Substitutions in a minibinder against a Mut7-C RNAse domain

The binder covers a surface where two helices, a strand and nearby loops meet on a Mut7-C RNAse domain-containing protein from a Candidatus Jordarchaeia archaeon. All structures and binding changes here are computed, not measured.

Target: MSVYKEESYGGERRFACDAMLGRLARWLRLLGYYTFYSPKIGDNELLEVCIREDLNLLTRDVDFFKRATSCGLKVKLIQKNSFEEQFFEVAGFFGLNLSISPENSRCPECNGLIQSVDREEIKYKVSANTLDSYDAFWICTNCGQVYWRGRMWRSMTRIVERTKEKLKSRV

Starting binder, 78 residues: QPPPPSFELFLEYFRRYLERIGASEGFIEELLEALLRRHRSPRPRRRWRRFMLRQFAEDGVISEEELEWALELEEAEQ

Folding the sequences together gives this model.
């Protein structure tokens, strides 16, 4: 029995996060999910985006949750305090595919698509130390940010694996 | 014409959730009344209601049995 149900919400798993959930937004993007996040956006504009694009809204703000429900939005209130608990709750609720690969990721900074890139094309964009330490690189096709599988990647992988295990024990 | 029983049950469960998260009585009354007036909308809001019901169950406001009953009752009314 799988805790992940592809059809449980009847649609795409595209998200919006309020300003308090920036780390969650980055992780959803890295898992390959379109995730609107703008830390400077006002509440009214965020609601308009969610309505227009039919996004799943994630928020920690009870008053904002209430406003979103009054607009008929799919809004989930995130009440856990630790990031790992928040991620676990969202992963289970939406049946996220917890497969991490840069080839399937979105840019954590701008939500754009990323692709592999040759060392020669980015050798002047990263430190010599980074070029010497890693063999594979990716670049965001929208903002140009370069990525590699460093310490942050390994840390993320550990949390994702723990989340997988906790979701299996819940079934 | 009165709303279907599954919709009335949904409103009852939504009230529990709103109370749990600290919404005022006035807000709850206004929201539920607005939803009740729109239950005859040409477009069913079934996916939205199921999304909300699953959240109520995940947060412990309704039991798994209550969730299953609400979903079964809605299906029986199709």
């Amino acid at each position: 029995m799988s805790v992940y149900k592809e059809e449980s919400y009847g649609g795409e798993r595209r998200f919006a996060c309020d300003a308090m959930l920036g780390r969650l937004a980055r992780w959803l993007r890295l898992l390959g999910y379109y995730t609107f996040y703008s830390p400077k956006i006002g509440d009214n504009e965020l609601l308009e985006v969610c309505i227009r694009e039919d996004l799943n809204l994630l928020t920690r703000d009870v008053d904002f949750f209430k406003r979103a429900t009054s607009c008929g939005l799919k809004v989930k209130l995130i009440q856990k305090n630790s990031f790992e608990e928040q991620f676990f709750e969202v992963a289970g609720f939406f049946g996220l595919n917890l497969s991490i690969s840069p080839e399937n990721s979105r840019c954590p900074e701008c939500n754009g698509l990323i692709q592999s890139v040759d060392r020669e094309e980015i050798k002047y964009k990263v430190s010599a130390n980074t070029l010497d330490s890693y063999d594979a690189f990716w670049i965001c096709t929208n903002c140009g940010q370069v990525y590699w599988r460093g310490r942050m990647w390994r840390s993320m992988t550990r949390i994702v694996e723990r989340t997988k295990e906790k979701l299996k024990s819940r079934v | 014409q009165p709303p279907p029983p599954s919709f009335e049950l949904f409103l009852e469960y939504f009230r529990r959730y709103l109370e749990r998260i600290g919404a005022s009585e006035g807000f709850i009354e206004e929201l539920l009344e607005a939803l009740l007036r729109r239950h005859r909308s040409p477009r069913p809001r079934r996916r939205w209601r199921r999304f909300m019901l699953r959240q109520f169950a995940e947060d412990g406001v309704i039991s798994e049995e209550e969730l299953e009953w609400a979903l079964e009752l809605e299906e029986a009314e199709q």

At the start, binder helices 1 and 2 lie against the target helix bearing F65 and T69. Binder helix 3 covers the target's K74 to L77 stretch and its aromatic Y9, F93 and F94. Each variant makes three substitutions in the incumbent, the best design so far, so no outcome can be pinned on one alone. Residues belong to the binder unless marked as the target's.

1. Q: How would binding shift with I21->V/R38->Q/F51->H? A: It would likely weaken, so the start remains the incumbent. I21 had packed against target V62, F65 and L77, and F51 against a patch including target Y9, F93 and F94. None of the new residues keeps a steady contact, and the binder sits differently. Smaller or more polar side chains probably suit these hydrophobic spots poorly.

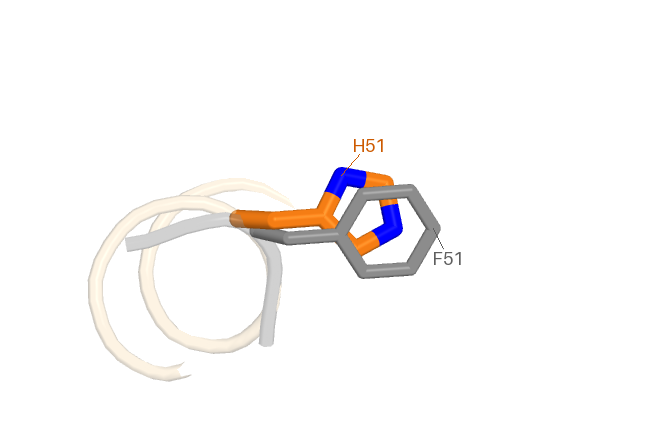
F51->H, with the old binder laid onto the new pose, the old side chain gray and the new orange; target residues, blue in close-ups, are too distant to be drawn. In every panel, a dashed line is a polar contact in that particular model; the discussion ignores those that don't recur across predictions.

2. Q: Would A34->E/R54->Y/E58->H make the binder better? A: Probably, yes, and this becomes the incumbent. Y54 keeps arginine's contact with target F93 and reaches target S2 and V3. H58 gives up a salt bridge to target K76, which D59 takes over, and removes a negative charge beside target E89, plausibly easing repulsion. E34 makes no steady contact.

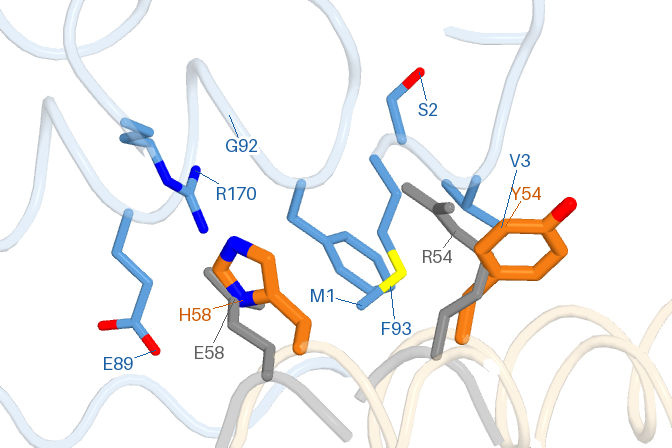
E58->H and R54->Y with target S2, V3, E89 and F93.

3. Q: How does the I21->Y/F27->H/F51->Y variant bind compared with the incumbent? A: Far more weakly, by prediction, and it is dropped. The new residues form hydrogen bonds to target Q79, K66 and N56, respectively. However, position 21 leaves target F65, and Y54 leaves target F93. The added bonds may not repay the cost of burying polar groups.

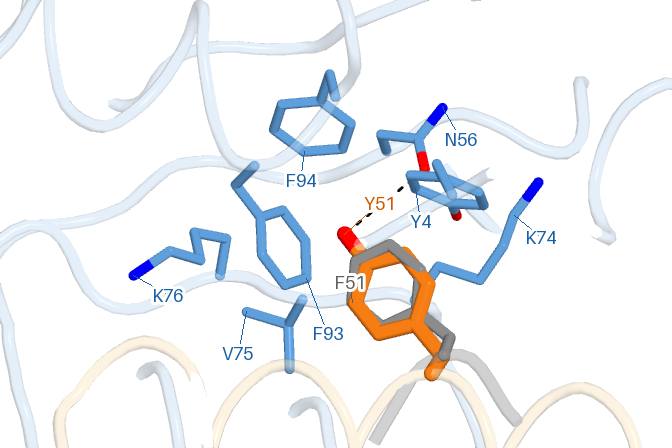
F51->Y with target N56, K74, V75, F93 and F94.

4. Q: Does I28->P/Y54->R/H58->E tend to improve or spoil binding? A: It is predicted to spoil it badly, and the incumbent stays. E58 regains the bridge to target K76, but R54 only grazes target F93 and the binder shifts. Position 28 has no steady contact either way, though proline could distort helix 2.

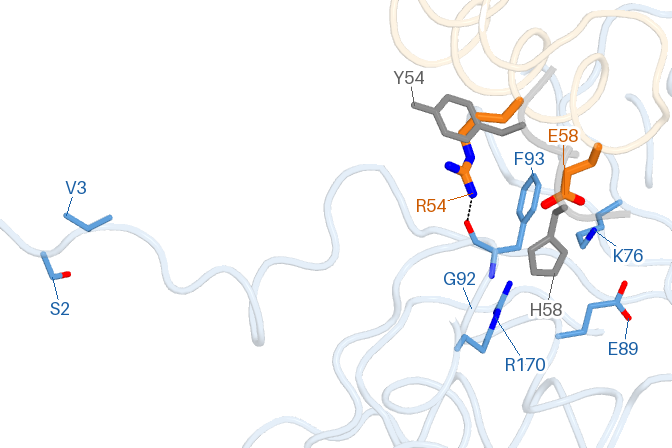
Y54->R and H58->E with target K76, E89 and F93.

5. Q: How would affinity compare in a version differing only by I21->V/L31->F/H58->F? A: Lower affinity is expected, so the incumbent holds. F58 adds contacts with target Y4 and G92, and F31 moves from target S70 to K66 and T69. The shorter V21 keeps target L77 but loses F65, a loss the new rings may not offset.

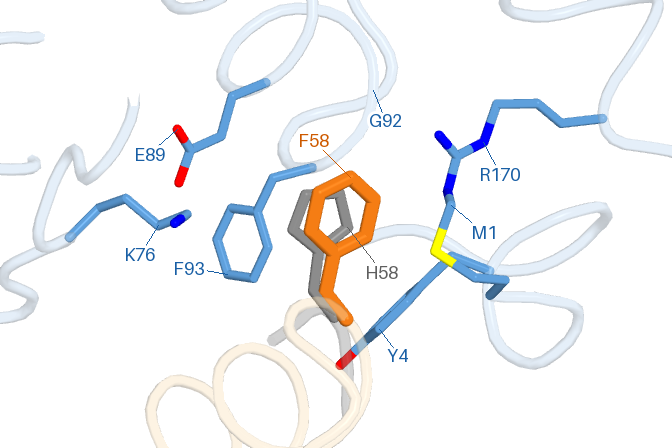
H58->F with target Y4, E89, G92 and F93.

6. Q: What is the effect of R38->L/P44->Y/W48->T on affinity? A: Predicted affinity increases, and these substitutions are carried forward. Y44 reaches target T69 and G72, where proline had no steady contact, and L38 brushes target S70. T48 hydrogen-bonds to the backbone of target G72, whereas tryptophan bonded to that of L73. Elsewhere, E30 gains a salt bridge to target K66. Less bulk at 48 may let the binder settle better.

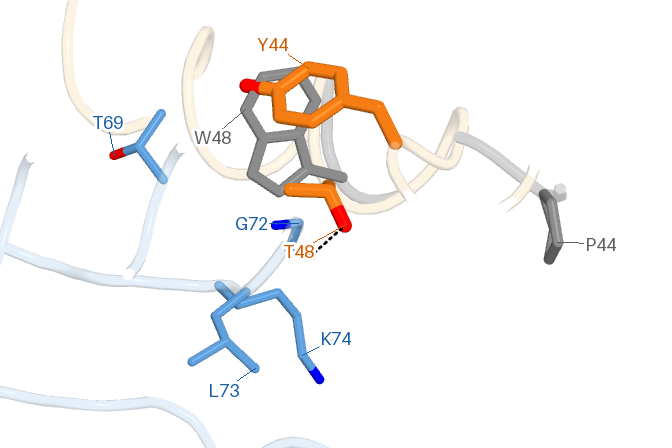
W48->T and P44->Y with target T69, G72, L73 and K74.

7. Q: How would binding shift with R47->E/A57->Y/E68->R? A: It would probably strengthen, giving a new incumbent. R47 had bridged to target D54 but lay near the positive target K74. E47 instead hydrogen-bonds to target Y9, while R45 picks up the bridge. Y57 adds packing against target E6 and E7, and R68 removes a negative charge near that E7. Fewer like-charge pairings could contribute.

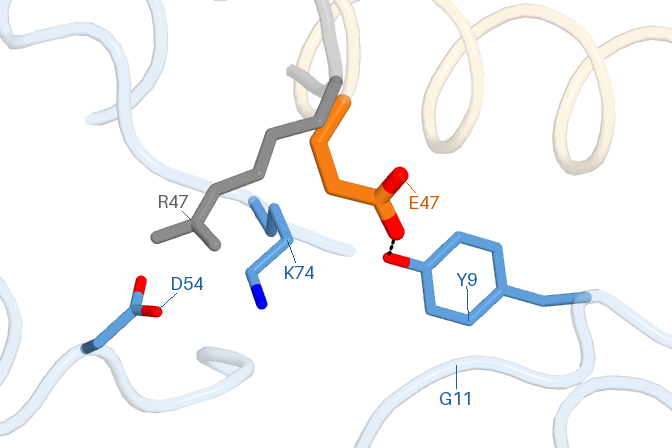
R47->E with target Y9, D54 and K74.

8. Q: Would F14->M/E30->R/D59->P make the binder better? A: Probably not; it looks far worse and is set aside. M14 loses the ring's packing against target F65 and T69, R30 forfeits the bridge to target K66, and the binder shifts. P59 removes a negative charge near target E89 but may strain helix 3.

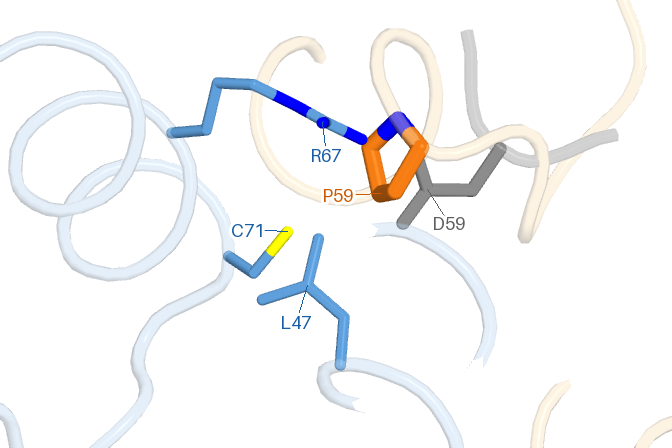
D59->P, with the old binder laid onto the new pose, and target L47, R67 and C71.

9. Q: How does the Y17->V/Q55->F/H58->M variant bind compared with the incumbent? A: The prediction is far weaker binding, so it is discarded. No reliable placement emerges, leaving the new contacts unknown. Y17 had rested on target F65 and H58 on target F93. Q55 had hydrogen-bonded to the backbone of target V75 and L77, which a phenylalanine side chain cannot do.

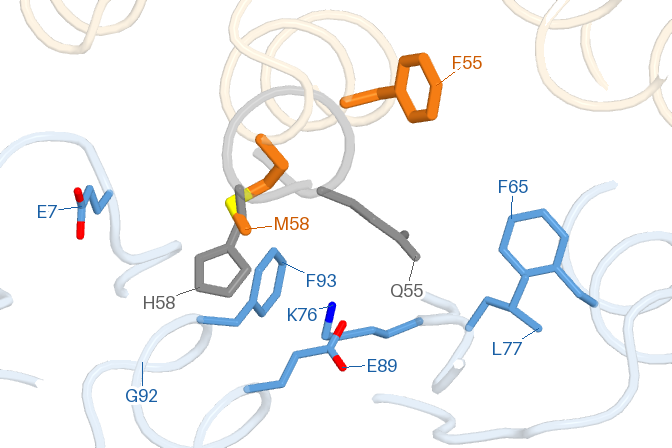
H58->M and Q55->F, laid onto the earlier design's pose, with target F65, K76, L77 and F93.

10. Q: Does Y44->F/Y54->F/H58->N tend to improve or spoil binding? A: It seems to do neither in the prediction, and the incumbent stays. F44 still touches target G72, F54 keeps target S8, Y9 and F93, and N58 also meets that F93. Both tyrosine hydroxyls appear dispensable.

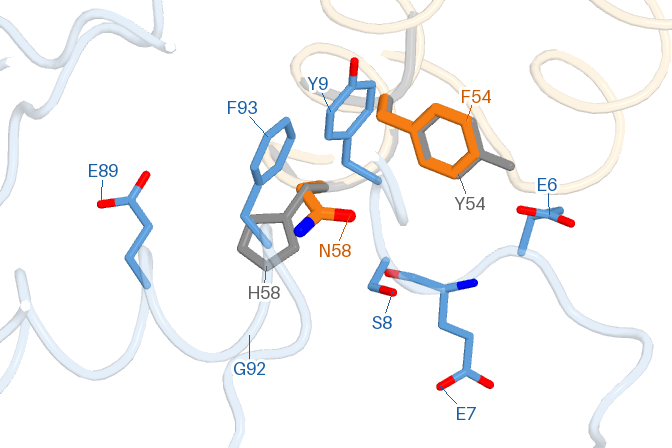
Y54->F and H58->N with target S8, Y9 and F93.

11. Q: How would affinity compare in a version differing only by F14->N/E47->T/Q55->A? A: Much lower affinity is expected, and the variant is dropped. N14 loses target F65 and T69, and T47 loses the hydrogen bond to target Y9. A55 still touches target F93 but lacks glutamine's bonds to the strand backbone. Any of these losses could matter.

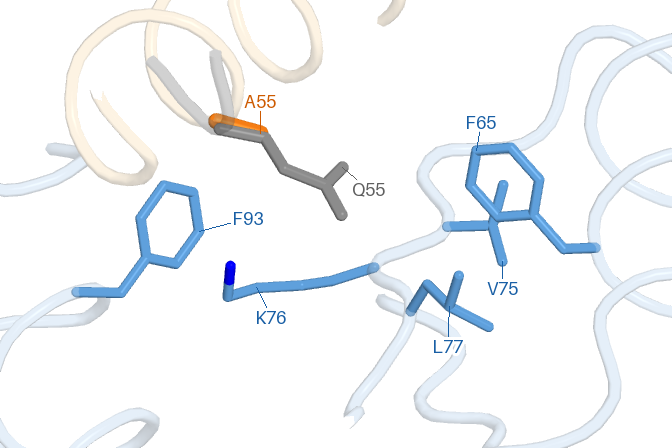
Q55->A with target V75, K76, L77 and F93.

12. Q: What is the effect of R45->E/T48->I/E64->K on affinity? A: Computed affinity falls sharply, so the incumbent holds. K64 gains a salt bridge to target E7, but E45 loses the one to target D54. I48 touches target G72 without threonine's hydrogen bond. The new peripheral bridge apparently cannot make up for these losses.

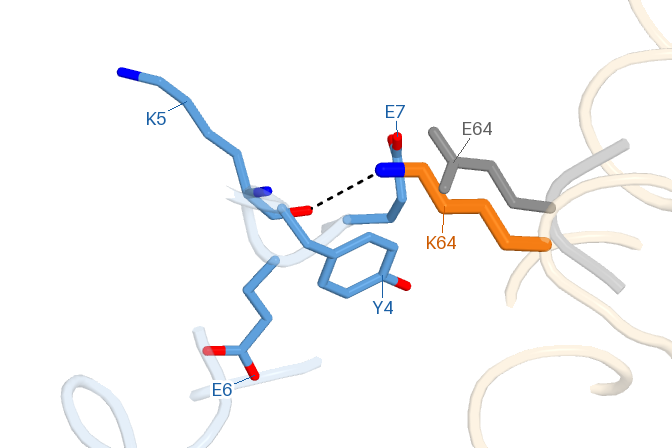
E64->K with target K5, E6 and E7.

13. Q: How would binding shift with E34->I/Q55->L/E64->D? A: It would likely weaken greatly, and nothing is kept. The binder cannot be placed with confidence. E34 had touched target S70, and E64 had only grazed target K5. Leucine resembles glutamine in size but has no amide, so the lost strand bonds at 55 are a plausible cause.

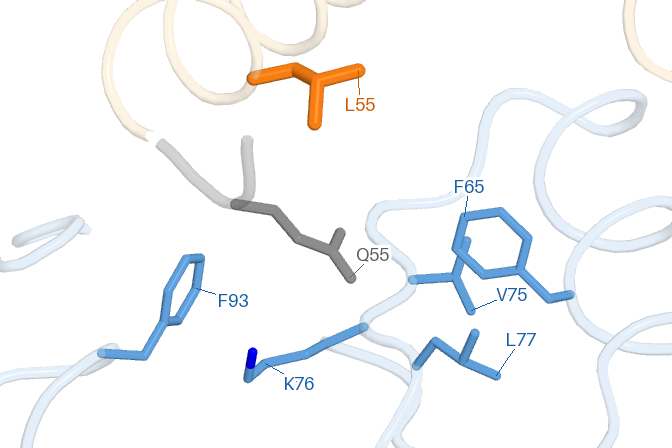
Q55->L, laid onto the earlier design's pose, with target V75, K76, L77 and F93.

14. Q: Would I21->S/F51->Y/M52->F make the binder better? A: Probably not; it looks much worse, and the incumbent stays. F52 extends from target F65 to T69 and V75, but S21 loses target L77, and Y51 loses target Y9, N56 and K76. As in variant 3, a hydroxyl may fit poorly at 51, though position 21 changes both times.

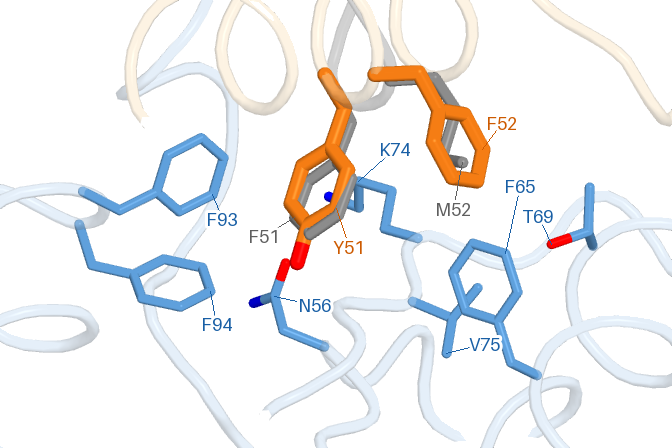
F51->Y and M52->F with target N56, F65, V75, F93 and F94.

15. Q: How does the Y44->L/Y54->F/H58->A variant bind compared with the incumbent? A: It is predicted to bind about as well, and does not replace it. L44 only skims target T69 and G72, F54 retains target Y9 and F93, and even A58 reaches that F93. Neither 44 nor 58 seems to need a ring.

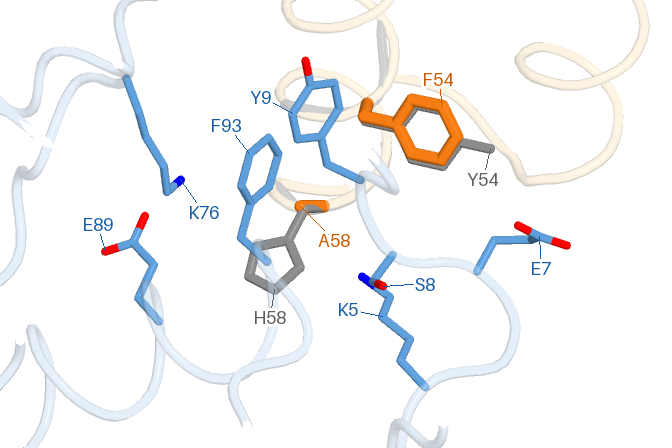
Y54->F and H58->A with target S8, Y9, E89 and F93.

16. Q: Does L38->R/Y54->R/H58->E tend to improve or spoil binding? A: It is predicted to spoil it, and is dropped. R38 loses target S70. R54 trades packing against target Y9 for backbone hydrogen bonds, and E58 bridges to target R170. The binder shifts, as with the same pair in variant 4, suggesting that these charges seat helix 3 less well.

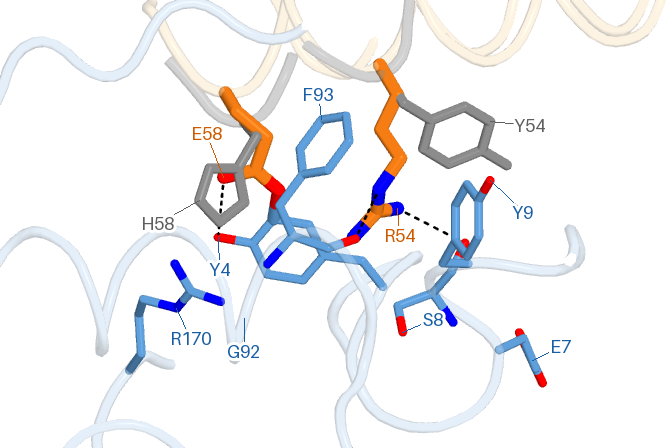
Y54->R and H58->E with target Y4, S8, Y9, F93 and R170.

17. Q: How would affinity compare in a version differing only by F14->M/L31->H/R45->Q? A: Lower affinity is expected, so the incumbent holds. H31 keeps leucine's contacts with target K66 and T69. M14, however, loses target F65 and scarcely reaches T69, while Q45 loses the bridge to target D54. Those losses are the likelier explanation.

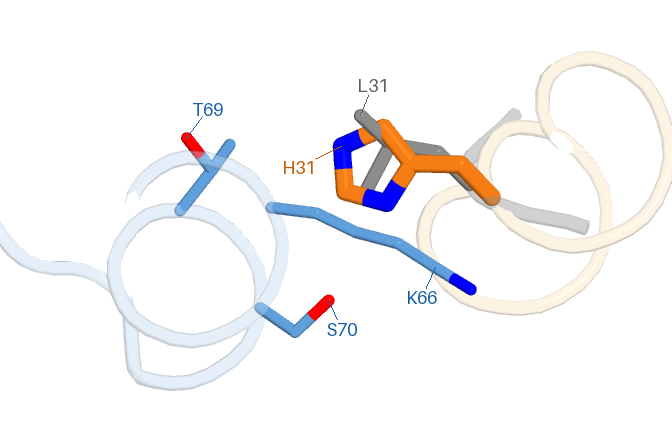
L31->H with target K66, T69 and S70.

The best design overall is variant 7, which also carries the substitutions of variants 2 and 6. It is predicted to bind far better than the start, with a confidently modelled interface.

Final binder: QPPPPSFELFLEYFRRYLERIGASEGFIEELLEELLRLHRSPRYRRETRRFMLYQFYHDGVISEEELRWALELEEAEQ

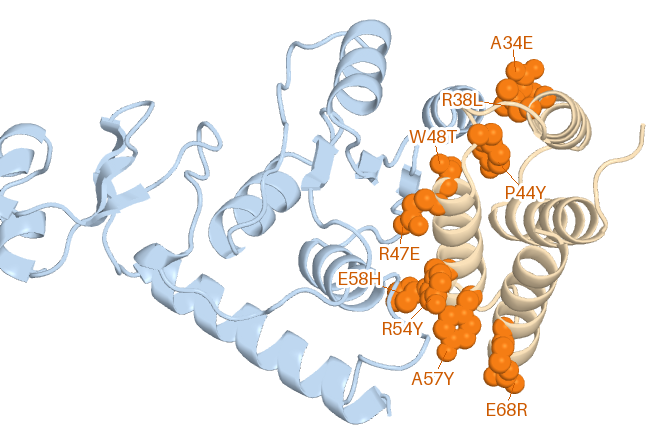
The final complex, with the target pale blue, the binder pale orange and side chains that differ from the start as orange spheres.

The predictions favor a hydrophobic center, though grouped substitutions make each preference an inference. F51 sits among target Y9, V75, F93 and F94, with tyrosine or phenylalanine at 54 alongside. F14 and Y17 cover target F65, and I21 meets target L77.

They also favor specific polar partners: the Q55 amide for the backbone of target V75 and L77, T48 for that of target G72, and E47 for target Y9. E30 pairs with target K66, and R45 with target D54. Positions 44 and 58 look tolerant of several uncharged side chains.

The predictions disfavor replacing F14, I21 or Q55 with any residue tried, adding polarity at 51, restoring R54 with E58, and placing proline in helices. Extra hydrogen bonds or salt bridges are not predicted to rescue variants that give up these central contacts.